User: The target is a GCN5-related N-acetyltransferase from Melissococcus plutonius.

Target sequence: MNYYTKQLKELTSEQFYRIAQLRISVFVVEQNCPYQEIDTLDEIAWHIWLEDEKDNIVGYTRVINYEDYASFGRVLIAPTYRNSGLGKSLVAHTISFINEKYPNQPIVISGQAYLKMFYESFGFQAISDRYLEDNIPHIKMRKVFSSDK

Starting binder: GVEDMKFQKPDTLEEILQKLILMIFNLESREVLEAMLRSQGDYSPDEIQELIDEAQYHADNFPN

A model of the two together, with the target as the first chain:
Amino acid sequence: MNYYTKQLKELTSEQFYRIAQLRISVFVVEQNCPYQEIDTLDEIAWHIWLEDEKDNIVGYTRVINYEDYASFGRVLIAPTYRNSGLGKSLVAHTISFINEKYPNQPIVISGQAYLKMFYESFGFQAISDRYLEDNIPHIKMRKVFSSDK
Amino acid sequence: GVEDMKFQKPDTLEEILQKLILMIFNLESREVLEAMLRSQGDYSPDEIQELIDEAQYHADNFPN
Repeated sequence: MNYYTKQLKELTSEQFYRIAQLRISVFVVEQNCPYQEIDTLDEIAWHIWLEDEKDNIVGYTRVINYEDYASFGRVLIAPTYRNSGLGKSLVAHTISFINEKYPNQPIVISGQAYLKMFYESFGFQAISDRYLEDNIPHIKMRKVFSSDK
Repeated sequence: GVEDMKFQKPDTLEEILQKLILMIFNLESREVLEAMLRSQGDYSPDEIQELIDEAQYHADNFPN
């Protein structure tokens, strides 16, 4: 399996088509959540994805660098590769990319409260009280930059 | 003193789900997940199945 990291202008039209197809299949169709899933942040993001030996996309994240911190989201594992340990590897790889590309910047994410201990295992800490988004508890979490990755 | 010793608070349902989700990401076996649940309380087999299914759903679906 191989990782790839590109900004929008570096993607071929076919690469972005496959990324968008997978994101929509998971976040809109599977989760039954109609919204504008392809948004303007895609224009400034790093698109990180994982391919199997047949060049199928099996994992994806999106990295946004803000002035004071970096963030990632759109974390997904293709349905056929779930429960394979790739989710932990994908997040670890994404954090490693951010630390290399944007050293000295903290990472701030907004995630479901149920993932709190998972993100804590990477060194994130909660920095907000719980809040509801579409009736799902969320928490903002922050990881400070560490040179001992 | 000993008379002021606090009893350990049992985990909430949310904390139990958080632990299950982490264990799933760490590829713990079904038997280990069930053992952890049985250590938390008297769950029926149906409740164990429901909790593991819910934890698996969250591990598979990273909302943005």

Expert: The complexes here are modelled, and every binding outcome is predicted from them rather than measured.

User: What does P63F do to the starting binder?

Expert: P63F ranks better, and this design becomes the template. In the binder's C-terminal loop, proline rests against target Q112, whereas phenylalanine reaches target F27 and Q31. The larger ring probably buries more surface.

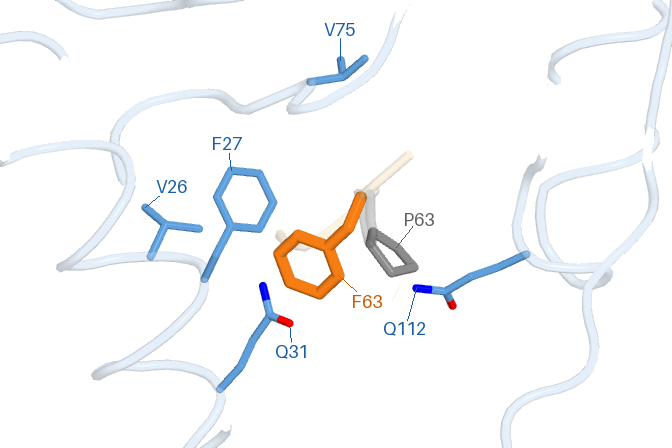
P63F near target F27, Q31 and Q112, with the old side chain gray, the new one orange and target residues blue. Throughout, dashed lines are the polar contacts of just the one model drawn; the discussion ignores those that don't recur across predictions.

User: How about D60F/N61E/F62Y/N64Q?

Expert: Computed binding goes down sharply, so the template stays. In the template's tail, D60 hydrogen-bonds through its backbone to target R82, N61 only grazes the surface, F62 sits against target V75, I77, G87 and L115, and N64 hydrogen-bonds to target R74 and Y119. The new design cannot be placed reliably, leaving its contacts unknown and no single change to blame.

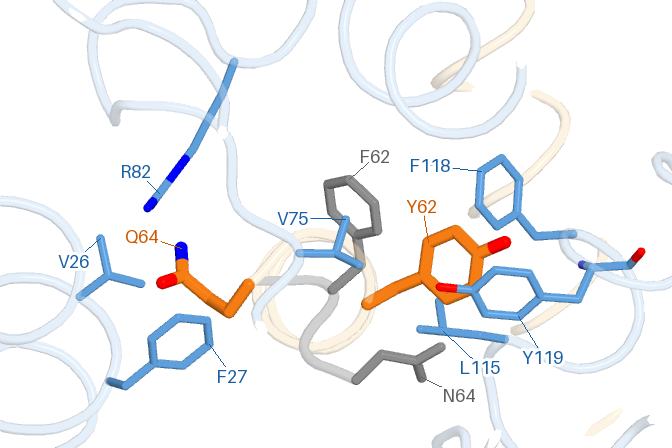
F62Y/N64Q laid onto the template's pose, near target V75, L115, F118 and Y119.

User: What happens with E15Y/E54V/N61D/N64D?

Expert: It ranks far worse and is dropped. Beforehand, binder E15 in helix 1 lies against target M117, binder E54 and N61 in helix 3 hardly touch anything, and binder N64 supplies hydrogen bonds. Extra negative charge near target E30 might be unwelcome, but without a dependable model of the new complex that is a guess.

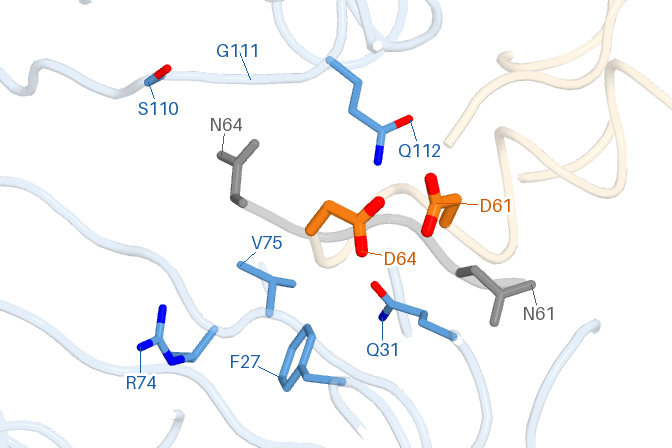
N61D/N64D laid onto the template's pose, near target Q31, R74, V75 and Q112.

User: And N26F/Q56R?

Expert: The pair is predicted to be very harmful, and neither change is kept. In the template, N26 in helix 1 hydrogen-bonds to target K88, and Q56 in helix 3 to target N83. A phenylalanine side chain cannot make such a bond, and arginine replaces a neutral amide with a longer, charged group. Either could matter, though the new binding mode is uncertain.

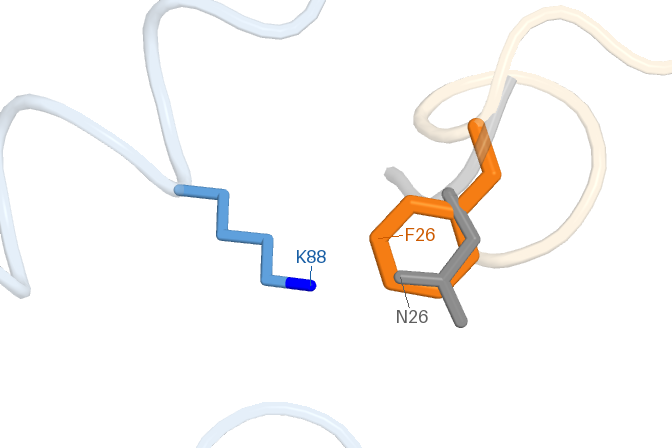
N26F beside target K88.

User: How does Q18E/D60E/F62K/N64Q fare?

Expert: The modelled interaction gets much weaker, so the template stands. Binder Q18 in helix 1 hydrogen-bonds to the backbone of target A113, and glutamate lacks its amide donor. F62K also puts a charge where a ring meets nonpolar target V75, I77 and L115. Both are plausible costs, but no trustworthy pose emerges to check them against.

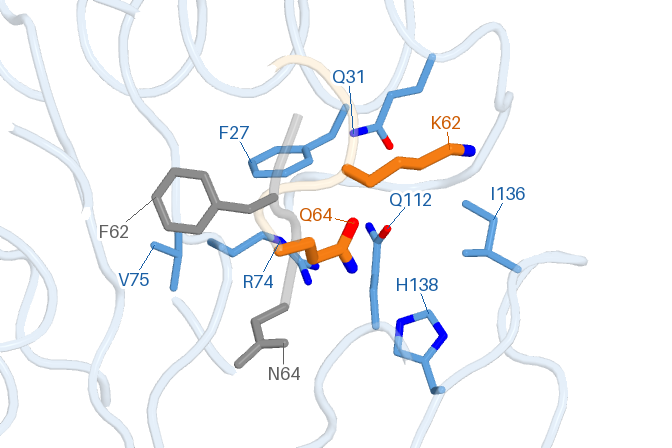
F62K/N64Q with target F27, Q31, R74, V75 and Q112.

User: What about N61Y/F62G?

Expert: Computed binding goes up, making this the new template. Binder N61 only brushes the target, while Y61 hydrogen-bonds to target E30 and lies against E30 and Q31. Glycine gives up most of binder F62's contacts, but binder F63 leaves target F27 and Q31 and takes over at V75 and G87. It seems that the flexible glycine lets its neighbour fill the vacated hydrophobic site, although the two changes are not tested separately.

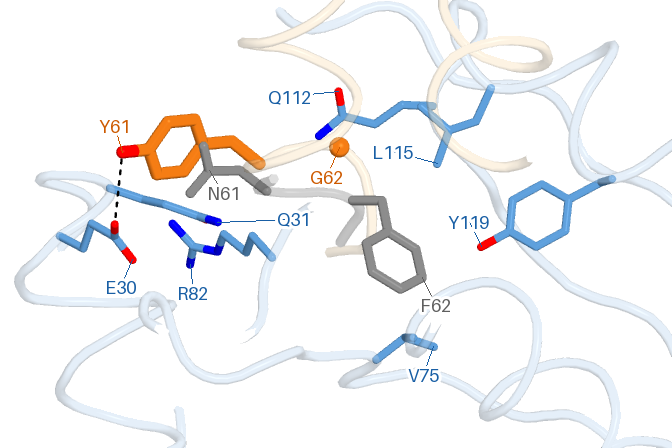
N61Y/F62G with target E30, Q31, V75, Q112 and L115.

User: What is the effect of I21T/D60N?

Expert: This design ranks far worse and is set aside. The template's I21, in helix 1, touches target Y114 and L115, and its D60 lies against target R82. Threonine offers less nonpolar surface, and asparagine removes a negative charge beside an arginine. Either loss may contribute, but the new complex is too uncertain to tell.

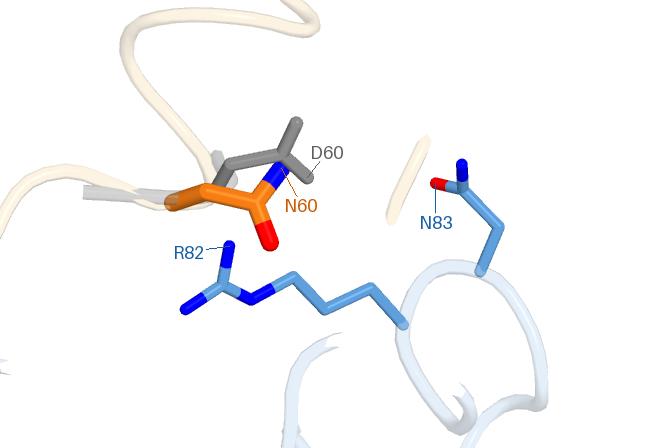
D60N laid onto the template's pose, beside target R82 and N83.

User: And P10Y/K19Y/Q49S/H58Y?

Expert: Together they are predicted to be helpful, and all join the template. In the loop before helix 1, binder P10 has no lasting contact, but Y10 reaches target M117. Binder Y19 keeps the lysine's contact with that methionine, and binder Y58 keeps the histidine's with target Y114. Binder position 49 stays off the interface, while binder F25 loses touch with target L115. Aromatic rings pair well with methionine, which may explain the gain.

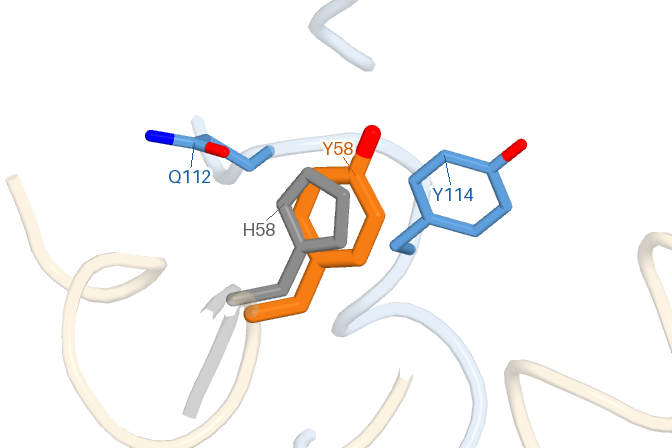
H58Y beside target Q112 and Y114.

User: What does L37A do?

Expert: L37A is predicted to be harmless, ranking about the same, and the template keeps its leucine. The position is in the binder's helix 2, where neither side chain makes steady contact with the target.

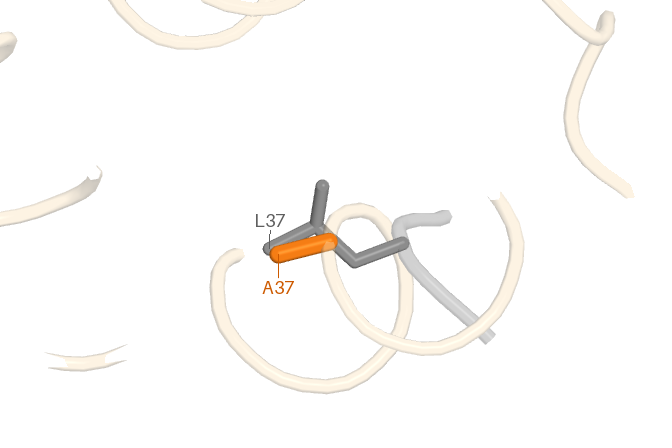
L37A, with no target residue close enough to be drawn.

User: What about the reversal Y10P?

Expert: The modelled interaction gets much weaker, so Y10 stays. Proline loses the tyrosine's contact with target M117 and makes no steady one of its own. Because this change comes alone, it shows that binder Y10 matters to the prediction, probably by covering the methionine.

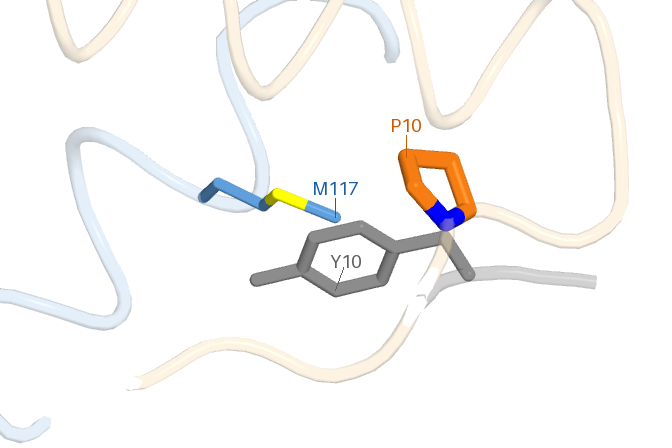
Y10P beside target M117.

User: How does Y10L/Q18F/I21D/D60Q do?

Expert: Computed binding drops steeply, and the template is unchanged. The design removes binder Y10's ring from target M117, removes the amide that bonds to target A113, puts a charge against target Y114 and L115, and neutralizes the acid beside target R82. Any of these could hurt, and the model offers no reliable arrangement for the new residues.

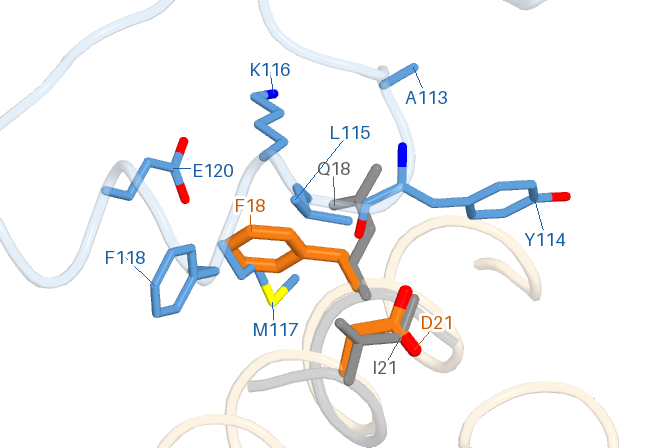
Q18F/I21D laid onto the template's pose, near target A113, Y114, L115 and M117.

User: And E14P/Q18M/I24L/L27H?

Expert: This set is predicted to be very harmful and is not adopted. In the template, E14 forms a salt bridge with target R130, Q18 bonds to target A113, I24 skims target N83, and the loop residue L27 covers target S84 and G85. The new side chains can make neither the salt bridge nor the amide's bond, and proline may disturb helix 1. These remain inferences, since the binder's placement is unresolved.

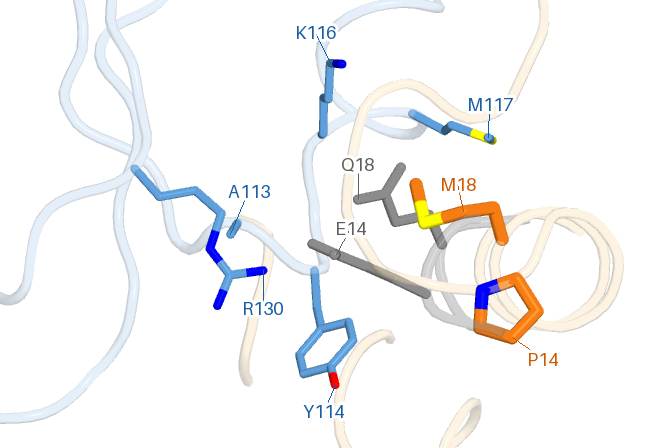
E14P/Q18M laid onto the template's pose, near target A113, Y114 and R130.

User: What comes of I21V/L37A/I48R/F63L?

Expert: The modelled interaction gets stronger, and this becomes the template. Binder L63 keeps the phenylalanine's contacts with target V75, G87, L115 and F118, but not V91 and Y119. Binder V21 keeps target L115 and lets go of Y114, while binder positions 37 and 48 remain off the interface. Nearby, binder F25 regains target L115, and binder N64 gains a hydrogen bond with target V75, backbone to backbone. Smaller side chains may let the tail settle more snugly, but no one change can take the credit.

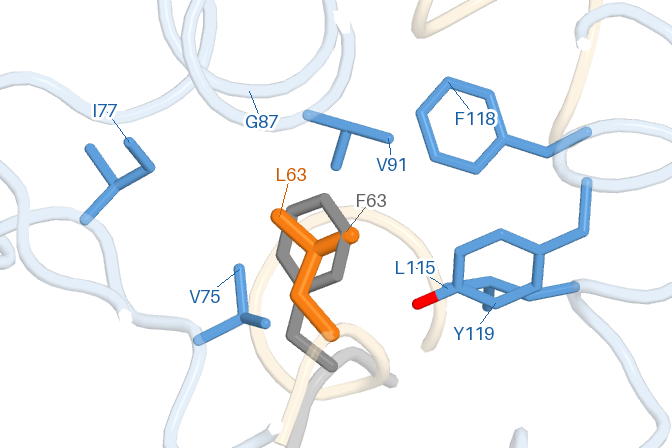
F63L among target V75, G87, V91, L115, F118 and Y119.

User: What about L22T/F25Y?

Expert: It ranks far worse, so both helix 1 residues stay as they are. Binder L22 touches target M117 and F118, whereas threonine loses the methionine, though it adds a hydrogen bond to the F118 backbone. Binder Y25 still meets target L115 and F118, but binder N64's bond to target V75 disappears. Hydroxyl groups may be costly to bury on this nonpolar patch.

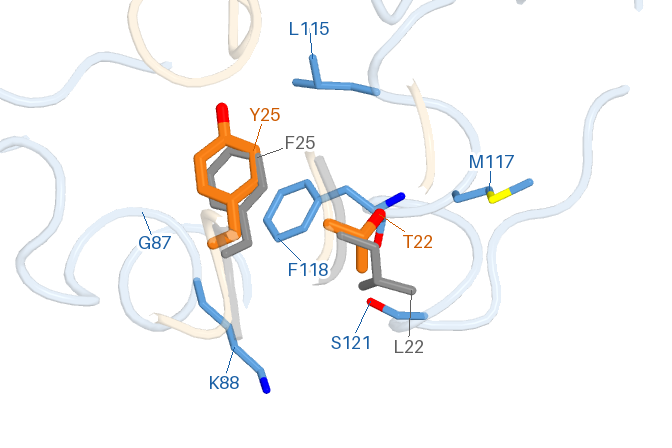
L22T/F25Y with target L115, M117 and F118.

User: How does L17M/I24S/F25T/Q56L compare?

Expert: Computed binding goes down, and the template holds. Binder M17 still touches target Y114, and binder S24 gives up a marginal contact. Binder T25 keeps target F118 but loses L115, and binder L56 bonds to target N83 through its backbone instead. The tail gains contacts, yet binder E15, V21 and L22 lose target M117, L115 and F118, respectively. Looser packing along helix 1 probably outweighs those gains.

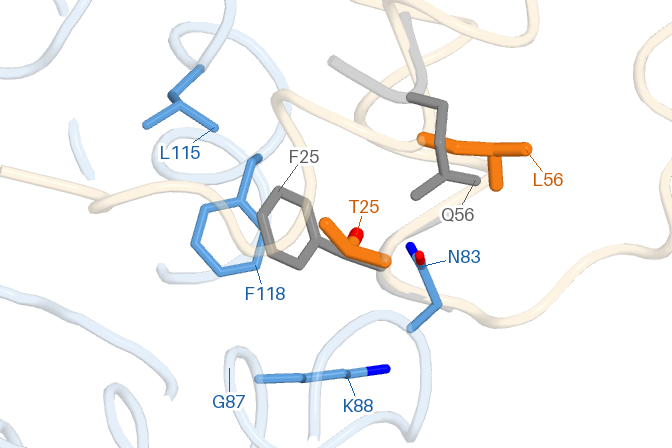
F25T/Q56L with target N83, L115 and F118.

User: And Q18Y?

Expert: Q18Y is predicted to be very harmful, so glutamine stays. Tyrosine still lies against target Y114, K116 and M117, but it merely touches A113, without the hydrogen bond to its backbone. Binder N64's bond to target V75 is lost too. This lone change suggests that bulk cannot replace a well-placed amide, which fits the poor rankings of the designs carrying Q18E, Q18F and Q18M.

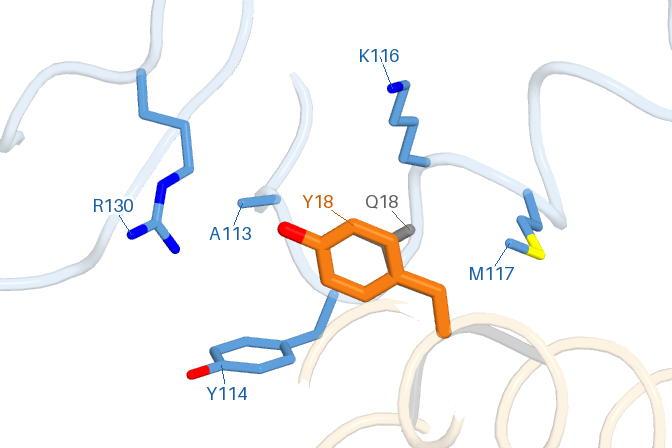
Q18Y with target A113, Y114, K116 and M117.

User: Which design is best overall?

Expert: The one carrying P10Y/K19Y/I21V/L37A/I48R/Q49S/H58Y/N61Y/F62G/P63L. It ranks far better than the start, and its interface is predicted with confidence.

Final sequence: GVEDMKFQKYDTLEEILQYLVLMIFNLESREVLEAMARSQGDYSPDERSELIDEAQYYADYGLN

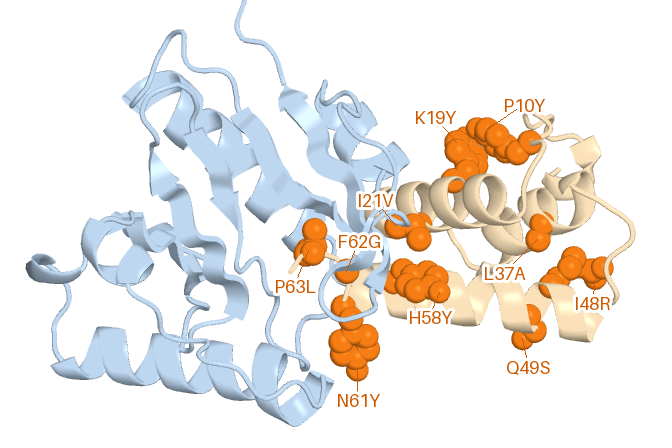
The whole final complex, with the target pale blue, the binder pale orange and side chains that differ from the start as orange spheres.

User: What does this target want from a binder?

Expert: The predictions favor nonpolar cover over target Y114, L115, M117 and F118, supplied by binder Y10, L17, Y19, V21, L22, F25 and Y58. The clearest single-change evidence supports tyrosine at binder position 10, against target M117, and glutamine at 18, bonded to the backbone of target A113.

In the binder's tail, they favor a hydrophobic residue at 63, along with the pair Y61 and G62, so that tyrosine reaches target E30 and residue 63 sits by target V75. The best design also keeps binder E14, N26, Q56 and D60 against target R130, K88, N83 and R82, respectively, although these are only changed in combination.

The predictions argue against replacing binder Q18 or returning to proline at 10. Less certainly, because those changes come in groups, they disfavor polar or charged groups at binder positions 21, 22 and 25.